# Substitutions at a nanobody interface with a carrier domain

The starting design is a 119-residue nanobody that sets all three of its CDR loops against a carrier domain-containing protein from Actinomycetes.

Target sequence: MPDTQPTPLDLEDLRRTIAEVFCVDPGEVTDETRFVEDLGGDSLLALEVIVALEKKYTVRFAESDVRALTTLPRTYDVLADKLGAHG

Starting binder: EVQLLESGGGLVQPGGSLRLSCAASGRTSSISIMAWFRQAPGKERELVSEISVFGKTKYADSVKGRFTISRDNSKNTLYLQMNSLKPEDTAVYYCNAKVVVVGGRLDYWGQGTLVTVSS

Co-folded model of the target and the binder:
Amino acid sequence: MPDTQPTPLDLEDLRRTIAEVFCVDPGEVTDETRFVEDLGGDSLLALEVIVALEKKYTVRFAESDVRALTTLPRTYDVLADKLGAHG
Amino acid sequence: EVQLLESGGGLVQPGGSLRLSCAASGRTSSISIMAWFRQAPGKERELVSEISVFGKTKYADSVKGRFTISRDNSKNTLYLQMNSLKPEDTAVYYCNAKVVVVGGRLDYWGQGTLVTVSS
């Protein structure tokens, strides 16, 4: 049955989602892991992260937001700002 | 869901120290901010200090330099070290956890722990 409760911004869920896009174990996505430099991110993978997060959290990223999607903590902060601003 | 349980309140003399604890349970990885609030008799509840999931802290001006917020992620426990206590610090202290969700925010509160600063 689908869950009807609002999706929380859960740090471990976010870690897992990013890890899935990059095809790595969640443990490889640390607070210091850089998506491009450490996980081999490119423009396609960057787009895949954007699409996955917009769908999962029902948000739209502006161009300025996209530049901050470089590490787990920065991505978390962008999401928290977008989700919390609607409350 | 998140559940919060405070401990460590009590009676202390001015200039003394006290350490509050808040044990968090449930879906704790969803917490974006943990905080201490306080409410003195006849006053509105006010923020004392907060700490983000990544360790960024904020303090009310009235407690800066005297209080230190911290947390132990392995134990899901929030602490407030209170030094140089003044009678004005007398209040019920509440633990708070904020969870960001799609469409808004949720706040979870503990039951409070009383701190009395009196000679």

Every structure here, and every gain or loss, is a computational estimate rather than a measurement. Numbering is sequential along each chain, not by an antibody scheme.

In CDR1, Arg27, Ser29 and Ser30 meet an acidic stretch containing target Asp10, Glu12 and Asp13. In CDR2, Val53 and Phe54 rest against target Tyr76. In CDR3, Val100 to Val102 run alongside target Pro6 to Leu9, forming backbone hydrogen bonds, while Arg105 reaches target Gly84. Each variant carries substitutions in the binder and is compared with its parent, the best design so far.

## 1. p.Ser29Thr and p.Ser30Gly

What happens when one CDR1 serine gains a methyl group and its neighbour loses its side chain?

Result: Predicted affinity falls sharply. In the parent, Ser29 hydrogen-bonds to target Asp10 and the target Leu11 backbone, and Ser30 lies against the same aspartate. The variant cannot be placed reliably; branching or extra flexibility may unsettle the loop.

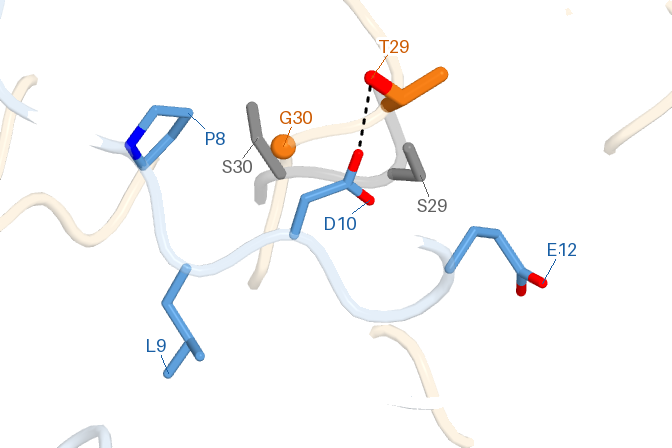
The p.Ser29Thr and p.Ser30Gly substitutions, old side chains gray and new orange, with target Pro8, Leu9, Asp10 and Glu12 in blue. Dashes in these pictures mark polar contacts in a single prediction; some don't hold up in repeat predictions, and the text doesn't count them.

## 2. p.Val99Pro and p.Val102Leu

How does CDR3 respond to a proline and a longer aliphatic side chain?

Result: The predicted loss is large. Val99 only grazes target Pro8, whereas Val102 pairs its backbone with target Thr7 and touches target Tyr57. No dependable complex emerges. Proline could distort this stretch, or leucine could crowd it.

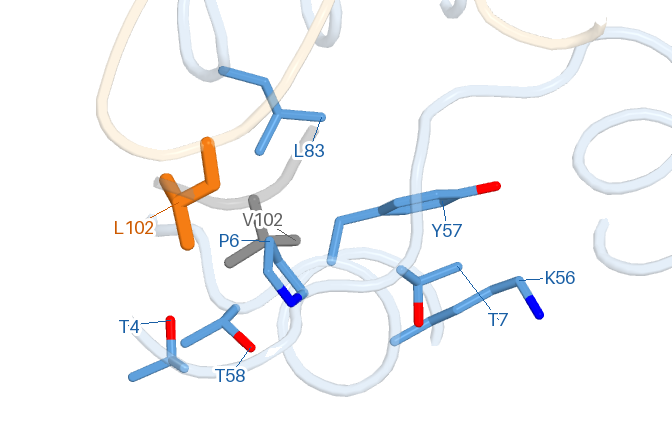
The p.Val102Leu site with target Thr7, Tyr57 and Leu83.

## 3. p.Val99Thr and p.Val101Thr

Threonine is shaped like valine, so what does its polarity change?

Result: Predicted affinity drops steeply. Val99 is peripheral, but Val101 lies along target Pro6, Thr7 and Pro8. The new arrangement is uncertain, though a hydroxyl would plausibly suit those nonpolar proline rings less than a methyl does.

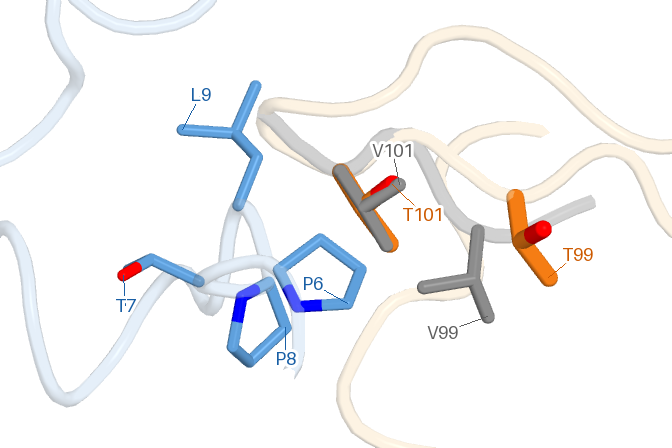
The p.Val99Thr and p.Val101Thr sites beside target Pro6 to Leu9.

## 4. p.Ser32Gln and p.Arg105Lys

What follows from lengthening a polar residue and exchanging one positive side chain for another?

Result: Predicted affinity rises. Ser32 scarcely reaches target Tyr76, while the longer Gln32 settles against it. Lys105 keeps arginine's contact with target Gly84 but loses the hydrogen bond to its backbone, and binder Val100 gains contact with target Ala80. Fuller coverage of the tyrosine may explain the gain, although neither substitution is tested alone. This variant becomes the parent.

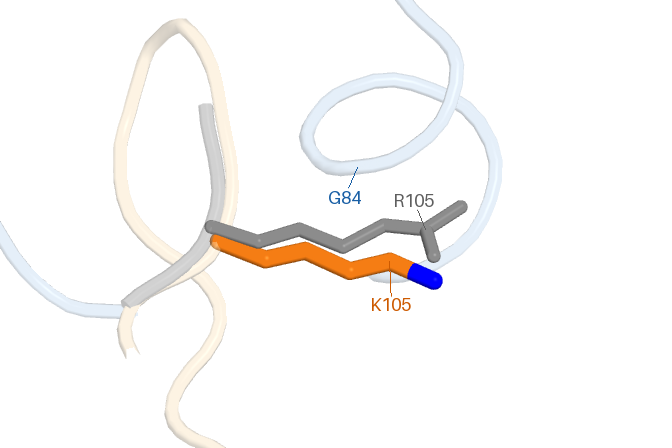
The p.Arg105Lys site next to target Gly84.

## 5. p.Ser30Thr and p.Val53Ser

What if position 30 grows while position 53 becomes smaller and polar?

Result: A large predicted loss follows. Thr30 keeps serine's contacts with target Pro8 and Asp10, but Ser53 gives up valine's hold on target Tyr76. Binder Gly103 gains a backbone hydrogen bond to target Leu83, yet the Arg27 salt bridge to target Asp13 disappears, as do contacts with target Glu12 and Tyr57. Removing nonpolar surface from CDR2 may shift the whole binder.

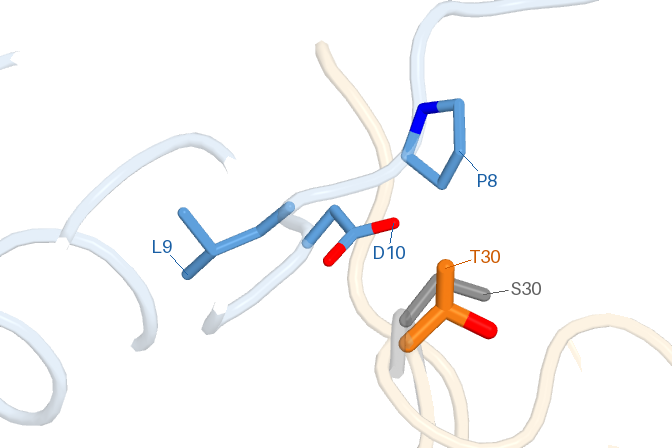
The p.Ser30Thr site with target Pro8, Leu9 and Asp10.

## 6. p.Phe54Lys and p.Val102Trp

How does the design fare with an aromatic side chain removed from CDR2 and another added to CDR3?

Result: Predicted affinity falls far below the parent's. Phe54 sits among target Leu11, Asp31, Pro73 and Tyr76, and Val102 among target Thr7, Tyr57 and Leu83. The variant has no trustworthy placement. Lysine probably suits the mostly nonpolar first patch poorly, and tryptophan may overfill the second.

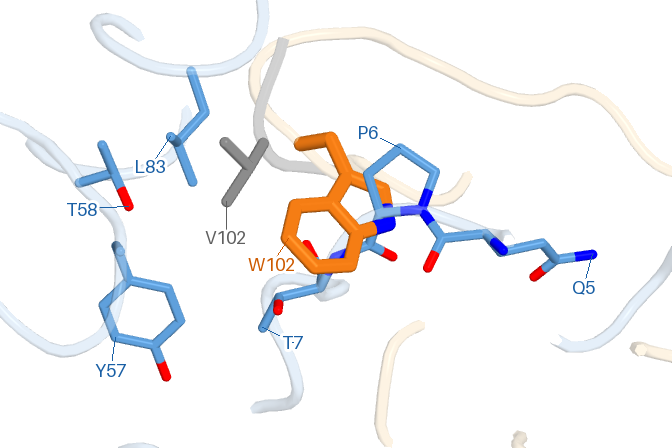
The p.Val102Trp substitution laid onto the parent's pose, near target Thr7, Tyr57 and Leu83.

## 7. p.Ser30Ala and p.Gly104Pro

What comes of removing a CDR1 hydroxyl and stiffening CDR3?

Result: There is a heavy predicted loss. Ala30 keeps contact with target Asp10 but not target Pro8. Gly104 brushes target Leu83 and Gly84, whereas Pro104 makes no lasting contact. Binder Val101 also leaves target Pro6, and Val102 loses its packing and backbone bond with target Thr7, suggesting that proline reshapes the loop.

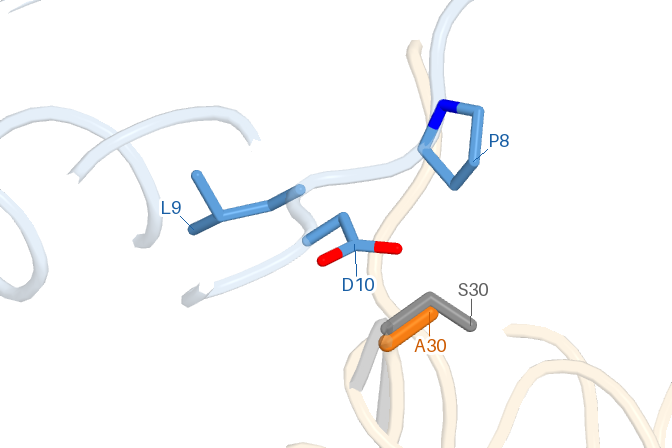
The p.Ser30Ala site facing target Pro8, Leu9 and Asp10.

## 8. p.Ser29Thr and p.Leu106Phe

What does threonine at 29 do alongside a new CDR3 aromatic?

Result: Predicted affinity falls a long way, and the binding mode is unresolved. Leu106 has no stable target contact, while Ser29 hydrogen-bonds to target Asp10 and Leu11. Threonine also appears in variant 1, which casts suspicion on it without isolating it.

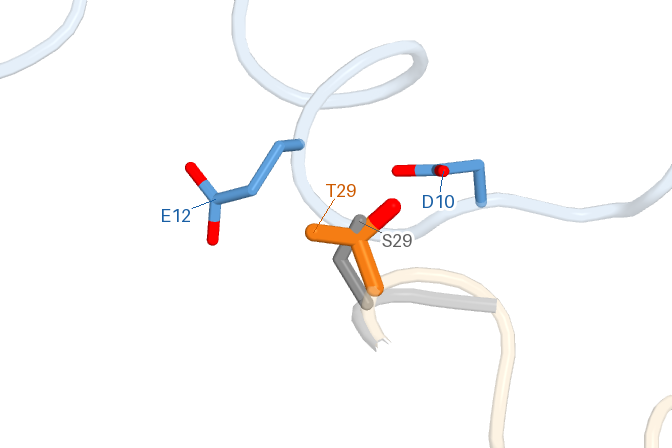
The p.Ser29Thr substitution overlaid on the parent's pose, with target Asp10 and Glu12.

## 9. p.Arg27Tyr and p.Tyr108Gln

What is the effect of adding a tyrosine to CDR1 and removing one from CDR3?

Result: The predicted loss is severe. Arg27 forms salt bridges with target Asp10 and Asp13, which neutral tyrosine cannot reproduce. Tyr108 has no consistent target partner, so the missing charge is the likelier cause, though no reliable structure confirms it.

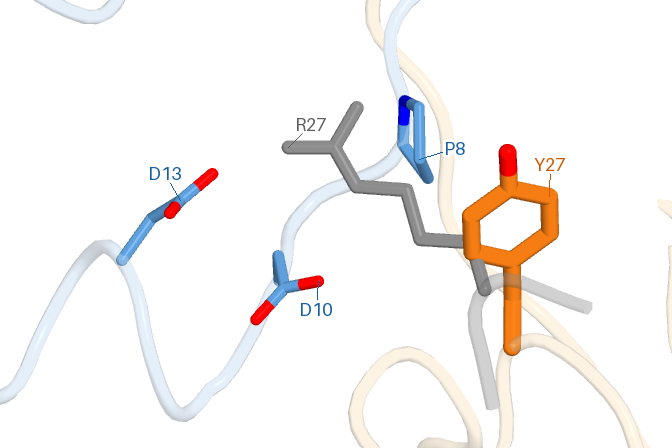
The p.Arg27Tyr site with target Pro8, Asp10 and Asp13.

## 10. p.Ser30Gly and p.Val53Ala

What happens when side chains shrink in both CDR1 and CDR2?

Result: Predicted affinity plunges, leaving the binder's position uncertain. Ser30 touches target Pro8 and Asp10, and Val53 touches target Tyr76. Glycine may loosen CDR1, while alanine may be too short to reach the ring.

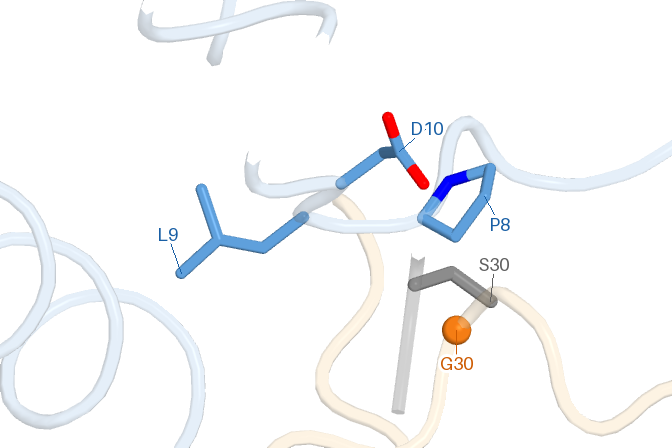
The p.Ser30Gly site beside target Pro8, Leu9 and Asp10.

## 11. p.Val100Tyr and p.Tyr108Leu

How does CDR3 fare with an aromatic ring at 100 instead of 108?

Result: It takes a large predicted loss. Val100 bonds to the backbone of target Leu9 and nestles between that residue and target Ala80 and Leu83; Tyr108 makes no regular contact. The variant's geometry is unclear, but tyrosine may be too bulky or polar for this hydrophobic site.

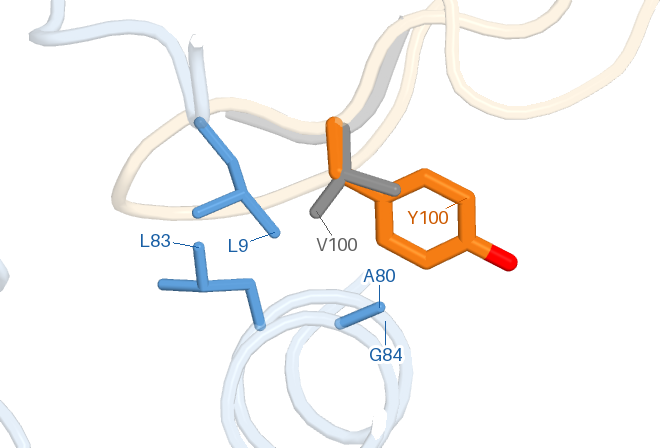
The p.Val100Tyr site among target Leu9, Ala80, Leu83 and Gly84.

## 12. p.Gly103Leu and p.Gly104Pro

What if the adjacent CDR3 glycines are both replaced?

Result: Predicted affinity falls greatly, with no convincing complex. Gly103 skims target Leu83 and His86, and Gly104 skims target Leu83 and Gly84. Such light contacts do not explain the loss; the loop may need backbone angles that glycine readily allows.

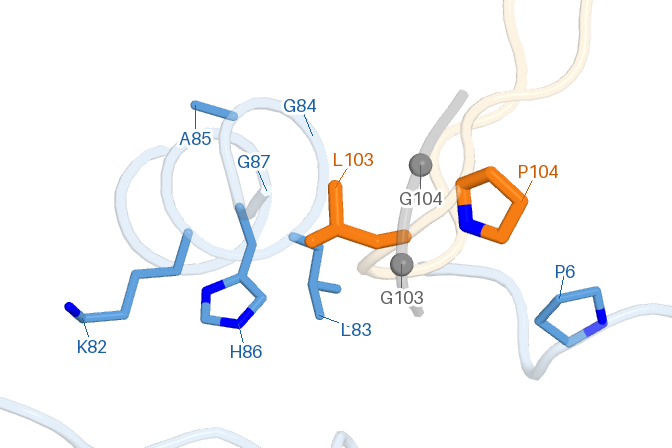
The p.Gly103Leu and p.Gly104Pro substitutions laid onto the parent's pose, near target Leu83, Gly84 and His86.

## 13. p.Val102Tyr and p.Lys105Leu

What do a ring at 102 and an uncharged residue at 105 bring?

Result: They bring a steep predicted loss. Val102 fits against target Thr7, Tyr57 and Leu83, and Lys105 against target Gly84. Without a reliable model, crowding at 102 and exposure of a greasy leucine both remain possible causes.

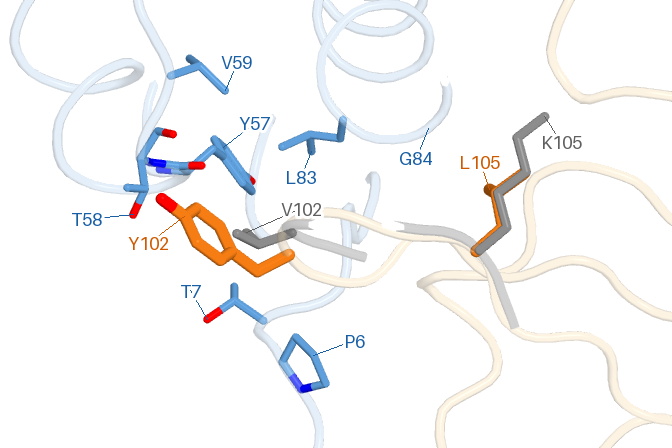
The p.Val102Tyr and p.Lys105Leu substitutions superimposed on the parent's pose, with target Thr7, Tyr57, Leu83 and Gly84.

## 14. p.Gly103Pro and p.Tyr108Ile

How do proline and isoleucine behave at the interface's margin?

Result: Predicted affinity is far lower, and the binder finds no clear seat. Gly103 only brushes target Leu83 and His86, and Tyr108 lacks a steady contact. Lost packing explains little, so altered loop shape is a reasonable guess.

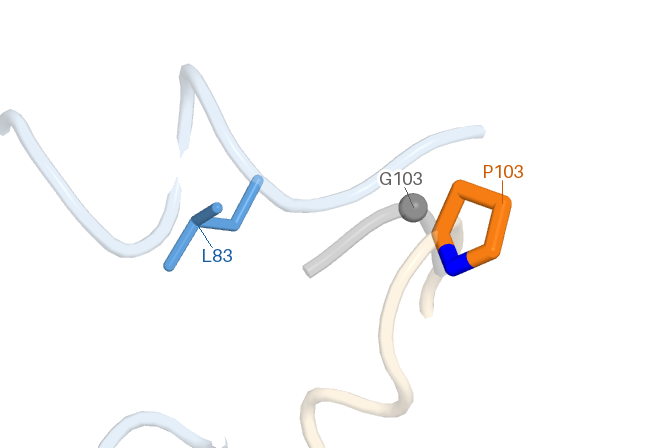
The p.Gly103Pro site near target Leu83.

## 15. p.Ser30Leu and p.Val102Thr

What if position 30 turns hydrophobic and position 102 turns polar?

Result: A major predicted loss results, with no settled orientation. Leucine replaces a small polar residue beside target Asp10, while threonine puts a hydroxyl where valine meets target Tyr57 and Leu83. Either could be a chemical mismatch.

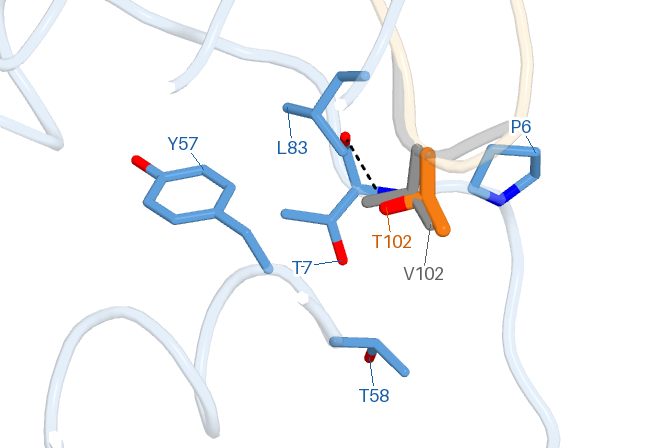
The p.Val102Thr site with target Thr7, Tyr57 and Leu83.

## 16. p.Ser30Ala and p.Val100Leu

What does alanine at 30 do when paired with leucine at 100?

Result: The pair gives a predicted gain. Leu100 retains valine's backbone bond to target Leu9 and its contacts with target Leu9, Ala80 and Leu83. Ala30 keeps target Asp10 but leaves target Pro8. Elsewhere, binder Val101 picks up target Thr7, and Phe54 loses target Asp31.

Leucine may fill its hydrophobic site better, although the contacts do not establish this or separate the substitutions. Alanine's presence here points to proline as the likelier problem in variant 7. Both substitutions join Gln32 and Lys105 in the new parent.

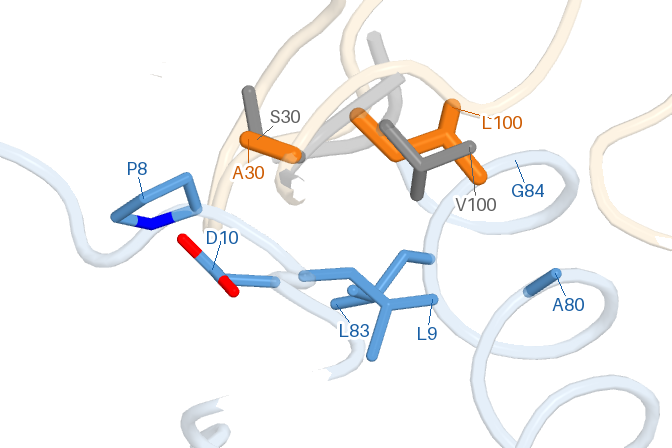
The p.Val100Leu and p.Ser30Ala sites with target Pro8, Leu9, Asp10, Ala80 and Leu83.

## 17. p.Arg27Tyr and p.Ser29Asp

How does a more negative CDR1 compare?

Result: Predicted affinity falls sharply. Tyrosine cannot make the Arg27 salt bridges to target Asp10 and Asp13, and aspartate adds negative charge where Ser29 meets target Asp10 and Glu12. Repulsion is plausible, though the complex cannot be modelled with confidence.

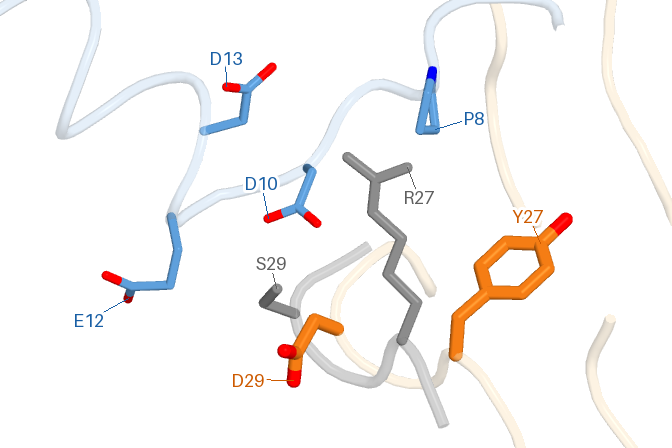
The p.Arg27Tyr and p.Ser29Asp sites with target Asp10, Glu12 and Asp13.

## 18. p.Ser29Arg and p.Phe54Ile

What about a more positive CDR1, together with an aliphatic residue at 54?

Result: The predicted loss is large, and the placement doubtful. Despite its complementary charge, arginine may not fit where Ser29 hydrogen-bonds to target Asp10 and Leu11. Isoleucine may also cover target Leu11, Pro73 and Tyr76 less well than phenylalanine's ring.

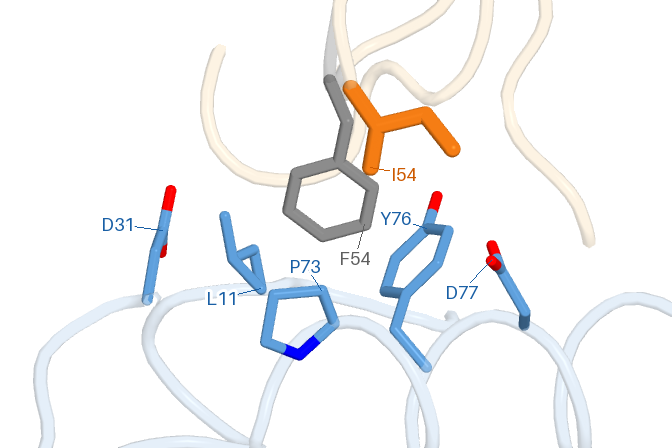
The p.Phe54Ile substitution laid onto the parent's pose, with target Leu11, Pro73 and Tyr76.

## What this target wants from a binder

The best design is variant 16, which carries p.Ser30Ala, p.Ser32Gln, p.Val100Leu and p.Arg105Lys. Its predicted affinity exceeds the starting design's, and its interface is modelled confidently.

Final binder: EVQLLESGGGLVQPGGSLRLSCAASGRTSAIQIMAWFRQAPGKERELVSEISVFGKTKYADSVKGRFTISRDNSKNTLYLQMNSLKPEDTAVYYCNAKVLVVGGKLDYWGQGTLVTVSS

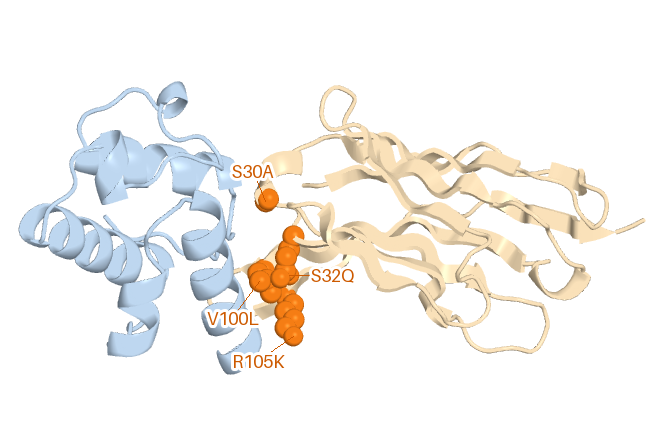
The whole final complex, target pale blue and binder pale orange, with side chains that differ from the start as orange spheres.

Because substitutions come in pairs, preferences at single positions are inferences. At the target's acidic stretch, the predictions favor positive Arg27, small hydrogen-bonding Ser29, and alanine or serine at binder position 30. Around target Tyr76, they favor the reach of Gln32, nonpolar Val53 and aromatic Phe54.

In CDR3, they favor aliphatic Leu100, Val101 and Val102, with backbone bonds to target Leu9 and Thr7 and nonpolar contact extending to target Tyr57, Ala80 and Leu83. Glycines at binder positions 103 and 104 lead on to Lys105, beside target Gly84.

The predictions argue against proline in CDR3, aromatics at binder positions 100 and 102, polar replacements for the hydrophobic contacts, a larger residue at 29, and loss of the positive charge facing the target's aspartates.